The target is pyrimidine/purine nucleoside phosphorylase from Pantoea.

Target sequence: MSDTLTFDRTYIFFDGRVVLRDFYQDDIKLTMGYMAKGEFKWLADKTERFTIVSGLANFIFDGKIIPAEPGSIITVPEGKTFTVHVSEPIDYRCYYG

Starting antibody Fv, each chain numbered sequentially: VH: QVQLQQWGAGLLKPSETLSLTCAVYGVSISDNWWYWIRQPPGKGLEWIGEIMHGQPANYNPSLKSRVTISVDTSKNQFSLKLSSVTAADTAVYYCARLRPVNTPTPFGALDIWGQGTMVTVSS VL: DIQMTQSPSSLSASVGDRVTITCRASQSVIYFLNWYQQKPGKAPKLLIYATSYLQSGVPSRFSGSGSGTDFTLTISSLQPEDFATYYCQQEFYEPWTFGQGTKLEIK

Computed backbone of the complex, before any changes:
């Protein structure tokens, strides 16, 4: 596996309160994301595996509340909408599939 | 300030496709979640589905095979299509907006609704 | 699907009365419970979100409480304009589901 990340695109949502930067490493997609304090709703079009680097949040979907803190890993299954309730702005990594 | 206005054909025959449009005024349709809800005469409310621009729609499993929700950003509108209608689809149909991101308060609920469209499917 | 059951189905009360309407979920929805008011021929209007938060522009005589499976909407002093049907709605499980409604009539 290469040590190099190839930048693809930045996405800005919710008036700058959510910022996603997509990268590729050997055809594997990685998102480096930021969410401000607040609540955000999203659809997992593919299974999303979040790794929290800093901050505090709850991931809420389909009858579950999953606390998230630095080092937490949260998996949201494909086809689920989920809400992220951010109490301290989060920096995270997201892998797909 | 923010308003939703909806329209579409109100009388259908069985097997036809219901088609409704909801126009959004006072806010961009982007970065918001939009909903369709229905209410059979004299009965309670049923969630049909939801969409945010740039993502696939999410539907009530009971209707998923027959329903399509889509967004037209150029017109600031979103729409509902429900195929193969029967008398059981007779209802008032509402478009609605998910209450946008709070500052100090929890997120959720439907804060702005369209005026409703009565759809009757003949038997 | 989570079933939302409201009590009573209907009630009559006088202006000035304290009115309570209950909502029970078939499984815990924690605090993800909303209340709407609907007048005849009109779209629903949001009153309360997340159990107890009052929507902007809703009079302070409306309040909500509860957690888990049992929730209450309270009108502290009923006014003539409060004649309506009230719906609870959960947004913790998909699909979102509504209670069957409580019709409030003013004597």

All structures here are computer models, and every binding outcome is predicted from them rather than measured.

What happens with heavy p.Glu50Arg/p.Phe107Ile and light p.Phe32Asn?

Prediction: Computed binding goes down, and no reliable pose emerges. In the parent, heavy Glu50 forms a salt bridge with target Lys41, which arginine would probably repel. The two phenylalanines also cover target side chains, including Thr83 and Ile65, so blame cannot be assigned.

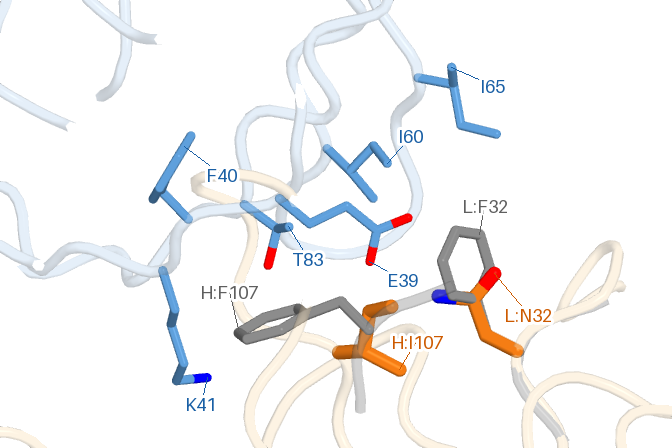
Heavy p.Phe107Ile and light p.Phe32Asn overlaid on the parent's pose near target Glu39, Lys41 and Ile65, with old side chains gray, new ones orange and target residues blue. Throughout, dashed lines are the polar contacts of just the one model drawn; only those that persist from model to model count as bonds in the text.

How does heavy p.Pro56Ser with light p.Phe32Tyr/p.Glu94Lys fare?

Prediction: It ranks lower, with an uncertain pose. Light Glu94 hydrogen-bonds to target Thr81, and lysine there may sit poorly near target Lys41. The other mutations add hydroxyls where the parent rests against target Leu43, Ile60 and Ile65.

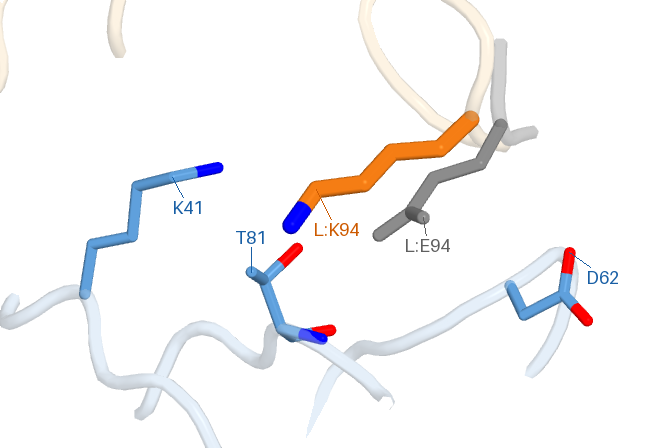
Light p.Glu94Lys overlaid on the parent's pose, with target Lys41, Asp62 and Thr81.

What about light p.Phe92Val/p.Glu94Asp?

Prediction: This design comes out ahead and becomes the parent. The shorter Asp94 keeps the hydrogen bond to target Thr81. Val92 covers less than phenylalanine but bonds backbone to backbone with target Asp62, while light Ile30 and Tyr31 gain contacts along target Gly63 to Ile65, perhaps compensating.

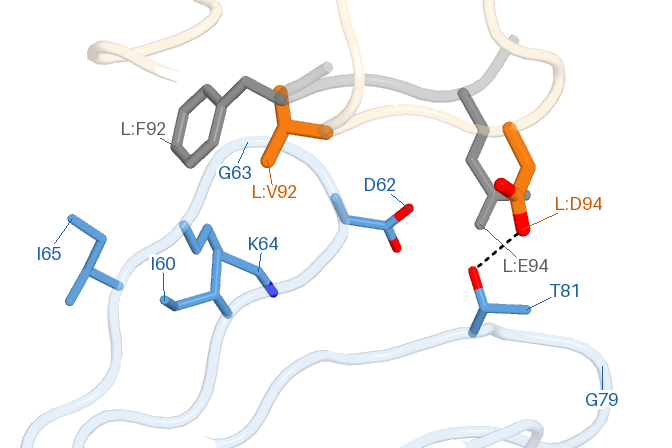
Light p.Phe92Val/p.Glu94Asp beside target Asp62, Gly63, Ile65 and Thr81.

What follows from heavy p.Asn58Thr and light p.Tyr93Arg?

Prediction: Computed binding drops sharply, and the complex cannot be modeled reliably. Heavy Asn58 lies against target Leu43 and Thr81, and light Tyr93 against target Asp62 and Gly63. Arginine might pair with that aspartate, but any such benefit fails to show.

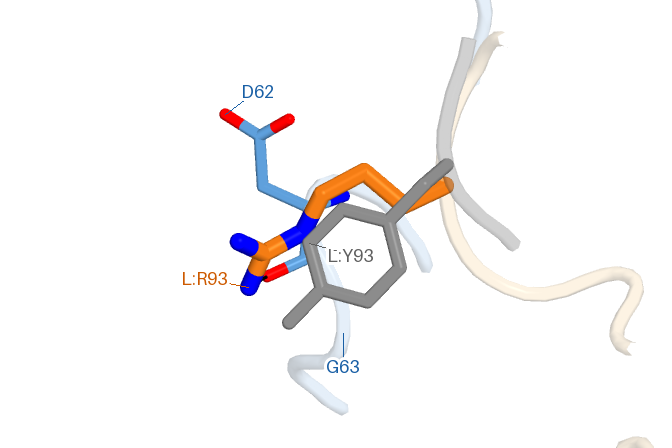
Light p.Tyr93Arg near target Asp62 and Gly63.

How do heavy p.Met52Ile/p.Leu98Phe/p.Val101Leu and light p.Asp94Arg compare?

Prediction: The design falls far behind, without a trustworthy pose. The heavy mutations reshape side chains touching target Phe14, Trp42, Lys41 and Glu39. Light 94 again trades Thr81's acidic partner for a positive charge, one suspect among several.

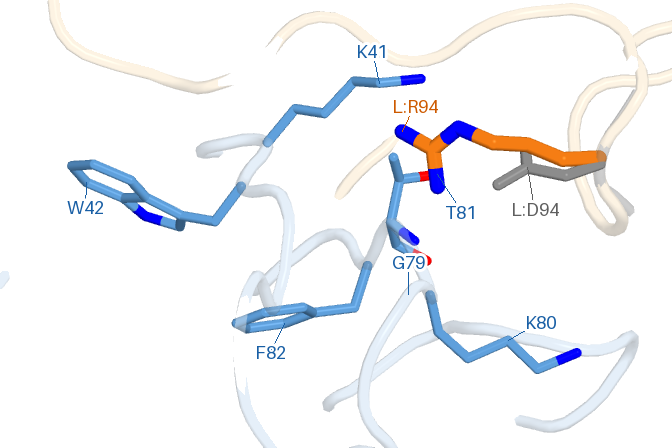
Light p.Asp94Arg overlaid on the parent's pose, with target Lys41, Lys80 and Thr81.

What is the effect of heavy p.Phe107Glu and light p.Trp96Glu?

Prediction: The pair is harmless but no improvement, so the parent stays. Light Glu96 turns a faint contact with target Lys41 into a salt bridge, and heavy Glu107 hydrogen-bonds to target Thr83. Those gains may be offset by Glu107 approaching the like-charged target Glu39, and by heavy Val101 losing its backbone bond to target Arg17.

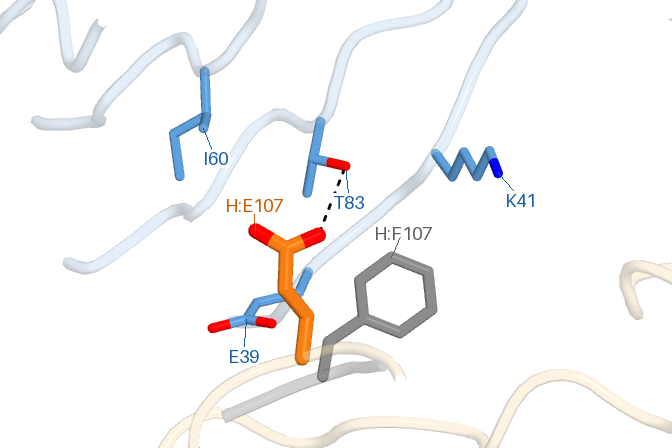
Heavy p.Phe107Glu among target Glu39, Lys41 and Thr83.

And heavy p.Asp31Val with light p.Ser28Asp/p.Ile30Pro/p.Asp94Gly?

Prediction: This ranks much lower, and its placement is doubtful. Heavy Asp31 hydrogen-bonds to the backbone of target Phe14, which a valine side chain cannot do. Glycine likewise removes the side chain bonding to target Thr81, and proline may disturb light 30's packing on target Gly63 to Ile65.

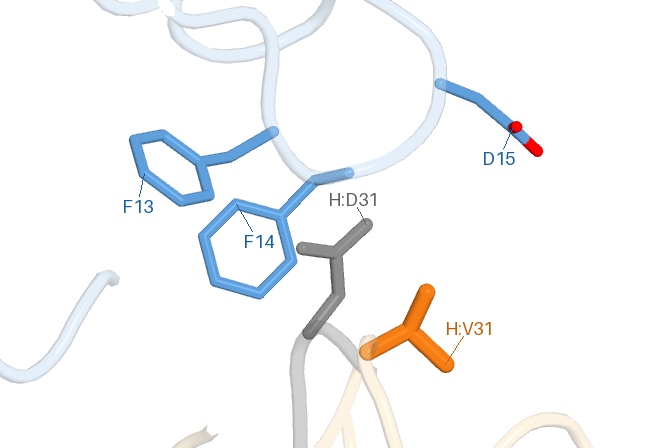
Heavy p.Asp31Val overlaid on the parent's pose, with target Phe13, Phe14 and Asp15.

Where do heavy p.Trp33Arg and light p.Val92Leu lead?

Prediction: Computed binding plunges, leaving no dependable pose. Heavy Trp33 lies on target Lys41 and Trp42 and hydrogen-bonds to the Lys41 backbone. Arginine plausibly spoils this by bringing positive charge to a lysine, though light Leu92, beside target Gly63, may contribute.

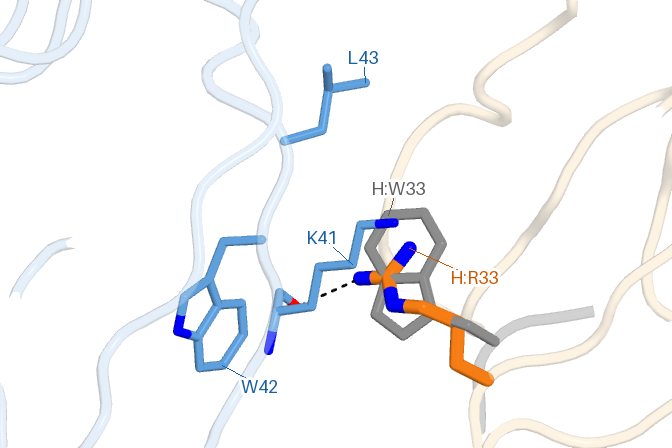
Heavy p.Trp33Arg beside target Lys41, Trp42 and Leu43.

What does heavy p.Ala57Ser/p.Val101Tyr/p.Phe107Trp do?

Prediction: It comes out behind. Heavy Trp107 reaches target Ile60 but leaves Lys41 and Thr83, while heavy Tyr101 loses the backbone bond to target Arg17. The larger rings may fit poorly around target Glu39. Heavy Ser57, like alanine, only grazes target Leu43.

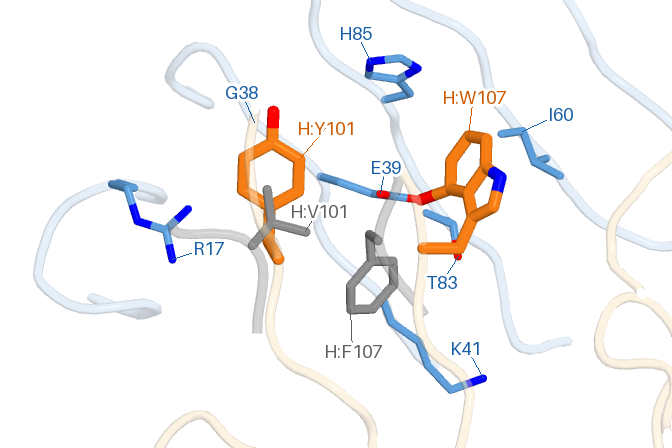
Heavy p.Val101Tyr/p.Phe107Trp with target Arg17, Glu39, Ile60 and Thr83.

What comes of heavy p.Asn58Arg/p.Leu98Ile and light p.Tyr31Arg/p.Tyr93Phe?

Prediction: The set is strongly harmful, and the pose is unresolved. Arginines replace residues touching target Leu43, Thr81 and Ile65, possibly awkward places for long, charged side chains. The subtler swaps affect contacts with target Lys41 and Asp62, so the cause remains open.

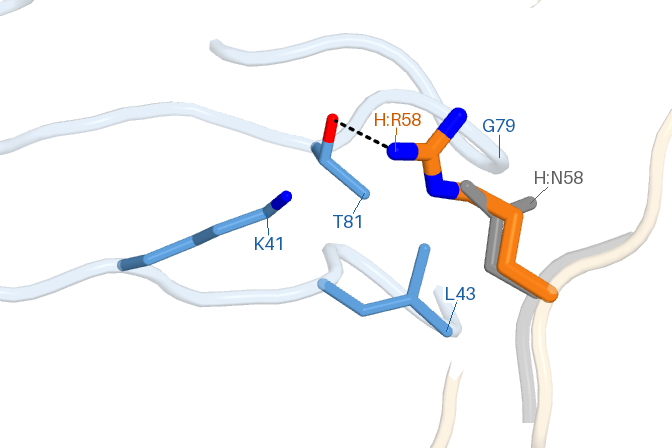
Heavy p.Asn58Arg near target Lys41, Leu43 and Thr81.

How does heavy p.Val101Gly fare alone?

Prediction: Computed binding goes up, making this the parent. Glycine gives up the backbone bond to target Arg17 and most contact with Glu39, so contacts do not explain the gain. Less bulk or more flexibility may suit this loop.

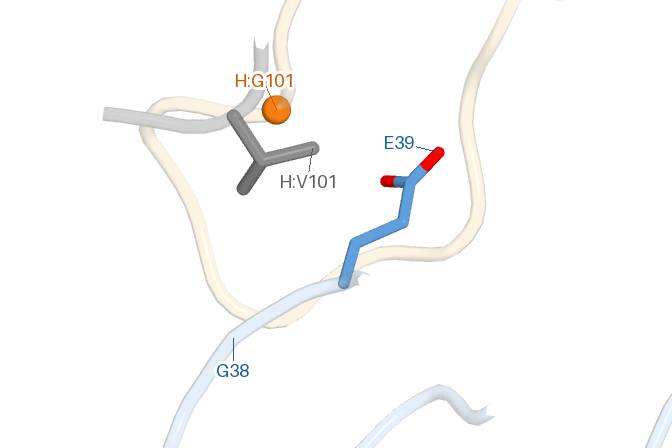
Heavy p.Val101Gly beside target Gly38 and Glu39.

What changes with heavy p.Gly54Arg/p.Pro56Gly/p.Pro100Leu?

Prediction: The design ranks higher and is carried forward. Where glycine had no lasting contact, heavy Arg54 hydrogen-bonds to the backbone of target Ile12 and lies against Phe13. Heavy Gly56 and Leu100 touch the target only lightly, but removing the prolines may free the loops: heavy Gly101 now bonds to the backbone of target Glu39.

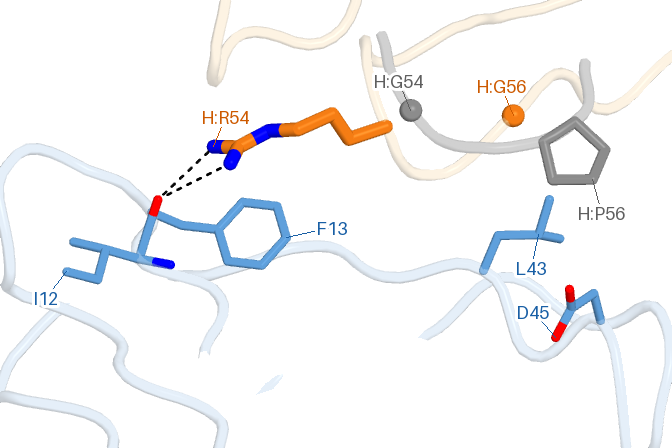
Heavy p.Gly54Arg/p.Pro56Gly with target Ile12, Phe13, Leu43 and Asp45.

What about heavy p.Arg54Gly/p.Phe107Ser?

Prediction: Computed affinity falls steeply, and the pose shifts. Heavy 54 releases target Ile12 and Phe13, Ser107 no longer reaches target Ile60 or Thr83, and heavy Gly101 loses its backbone pairing with Glu39. Weakening two sites together probably unsettles the interface.

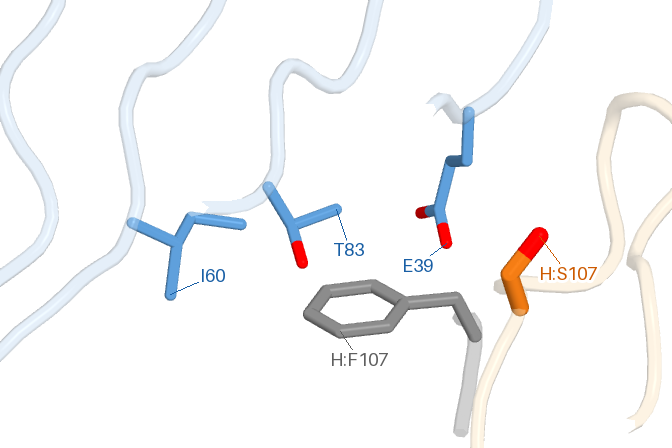
Heavy p.Phe107Ser near target Glu39, Ile60 and Thr83.

How do heavy p.Asn102Asp/p.Pro104Asp/p.Gly108Glu and light p.Val92Phe perform?

Prediction: They are helpful together, giving a new parent. Heavy Glu108 forms a salt bridge with target Lys41 and hydrogen-bonds to Thr83. Despite the like charge, it also takes over heavy Phe107's backbone bond to target Glu39. The restored light Phe92 spreads across target Ile60 and Gly63 to Ile65. Neither aspartate holds a contact, so Glu108 and Phe92 are the likelier contributors.

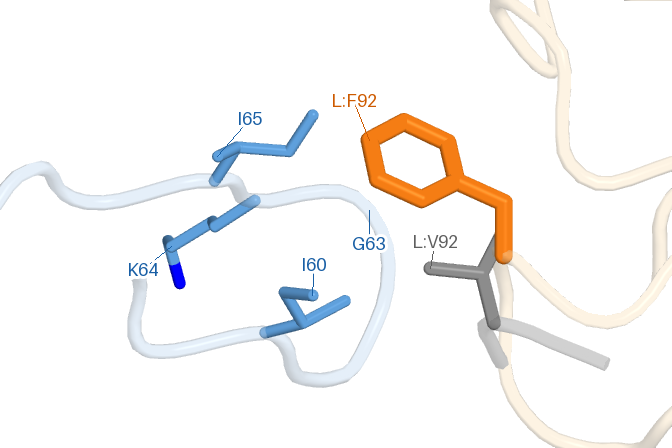
Light p.Val92Phe beside target Ile60, Gly63, Lys64 and Ile65.

What results from heavy p.Asp31Lys/p.Tyr35Leu/p.Gly101Ala and light p.Phe92Met?

Prediction: The design lands far behind, with no convincing pose. Lysine replaces the acid bonded to target Phe14, and alanine may hinder heavy 101's backbone bonds to target Glu39. Methionine removes the ring lying on target Ile60 and Ile65, whereas heavy Tyr35 had little contact to lose.

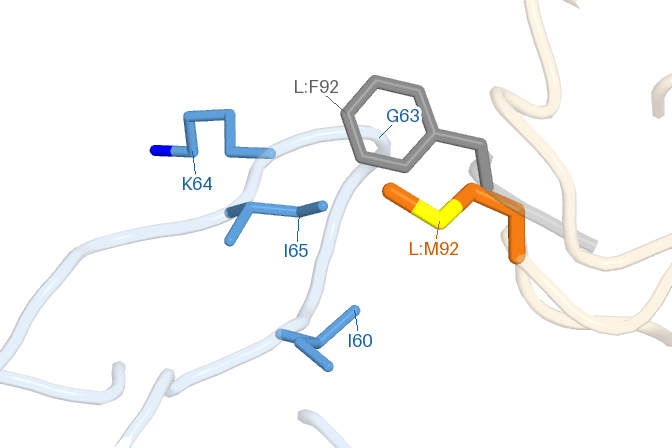
Light p.Phe92Met near target Ile60, Gly63 and Ile65.

Where does heavy p.Met52Ile/p.Gln55Leu/p.Gly56Tyr rank?

Prediction: It ranks lower. Leucine loses heavy Gln55's hydrogen bond to the backbone of target Leu43. Heavy Ile52 and Tyr56 now touch Leu43, but heavy Trp33 leaves target Trp42 and Thr81, and heavy Arg54 loses its bond to Ile12. The new packing apparently does not repay these losses.

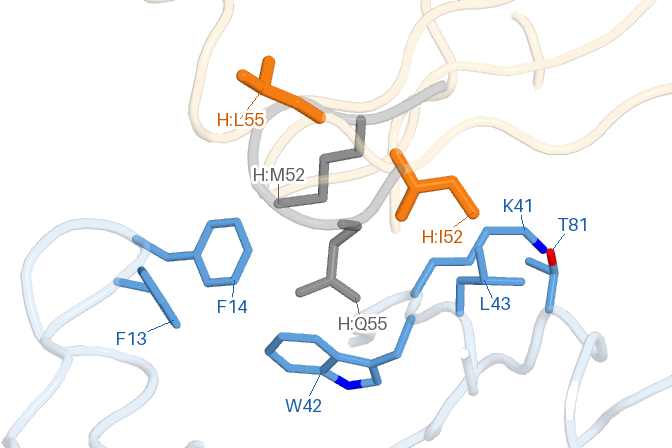
Heavy p.Met52Ile/p.Gln55Leu with target Phe13, Trp42 and Leu43.

What happens with heavy p.Asp31Val/p.Tyr35Trp?

Prediction: Computed binding goes down greatly. Heavy Val31 loses the hydrogen bond to target Phe14 and hardly touches it, and heavy Arg54 lets go of target Ile12 and Phe13. Heavy Trp35, like tyrosine, merely brushes target Lys41. This points to Asp31 as an anchor, although the bulkier tryptophan could share the blame.

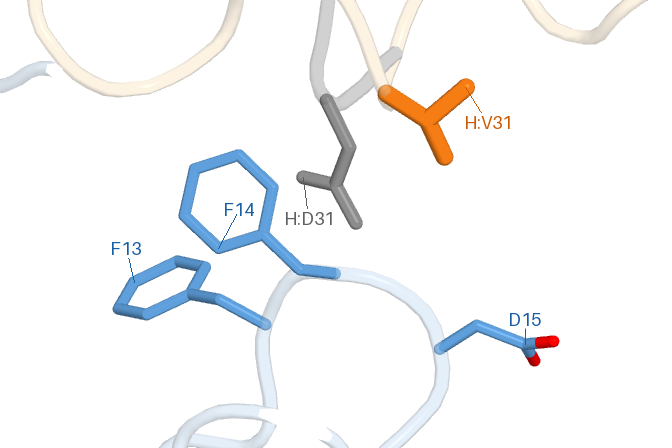
Heavy p.Asp31Val beside target Phe13, Phe14 and Asp15.

What does heavy p.Tyr35Lys/p.Pro106Arg/p.Phe107His bring?

Prediction: It ranks about level, and the parent is kept. Heavy Arg106 gains a salt bridge with target Glu39 and a hydrogen bond to Thr83, and His107 bonds to Glu39 through its backbone. However, heavy Lys35 nears target Lys41, Asp31 loses its bond to Phe14, and Gly101 its pairing with the Glu39 backbone. These effects seem to cancel.

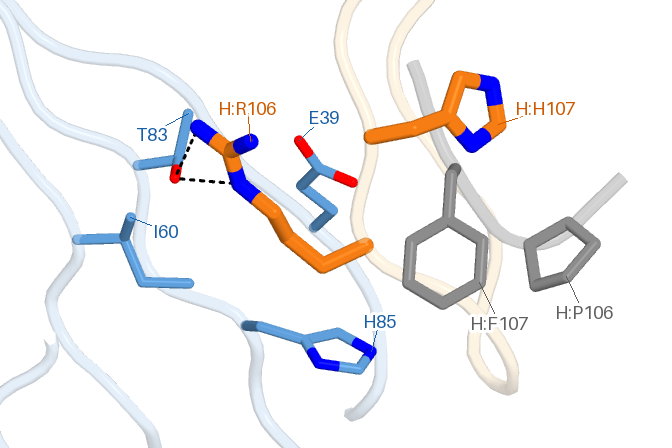
Heavy p.Pro106Arg/p.Phe107His with target Glu39, Thr83 and His85, the parent overlaid on the new pose.

Which design is best overall?

It carries heavy p.Gly54Arg/p.Pro56Gly/p.Pro100Leu/p.Val101Gly/p.Asn102Asp/p.Pro104Asp/p.Gly108Glu and light p.Glu94Asp, with light 92 back at phenylalanine. Its predicted binding is far above the starting antibody's, and its interface is modeled with confidence.

Sequence: VH: QVQLQQWGAGLLKPSETLSLTCAVYGVSISDNWWYWIRQPPGKGLEWIGEIMHRQGANYNPSLKSRVTISVDTSKNQFSLKLSSVTAADTAVYYCARLRLGDTDTPFEALDIWGQGTMVTVSS VL: DIQMTQSPSSLSASVGDRVTITCRASQSVIYFLNWYQQKPGKAPKLLIYATSYLQSGVPSRFSGSGSGTDFTLTISSLQPEDFATYYCQQEFYDPWTFGQGTKLEIK

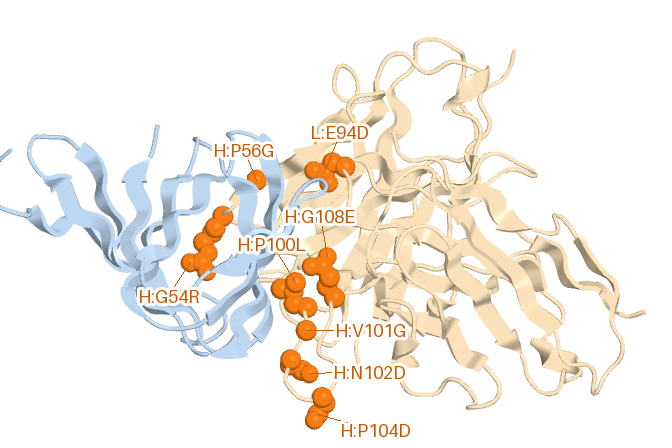
The whole final complex, target pale blue and binder pale orange, with side chains that differ from the start as orange spheres.

What does this target want from a binder?

The predictions favor surrounding target Lys41 with an acid at heavy 108 and the nonpolar surfaces of heavy Trp33 and Leu98, with heavy Glu50 bonding to nearby Thr81. They favor hydrogen bonds to exposed target backbone: heavy Asp31 to Phe14, Arg54 to Ile12, Gln55 to Leu43 and Gly101 to Glu39. Heavy Leu100 covers target Phe14 and Phe40, and phenylalanines at light 32 and 92 cover Ile60 and Ile65, though valine also serves at 92. An acid is preferred at light 94, while heavy 107 accepts glutamate or histidine in some combinations.

The models suggest avoiding positive charge at heavy 33 and 50 or light 94, bulk at heavy 101, and loss of heavy Asp31. Only heavy p.Val101Gly is assessed alone, so the other preferences are inferred from combined mutations.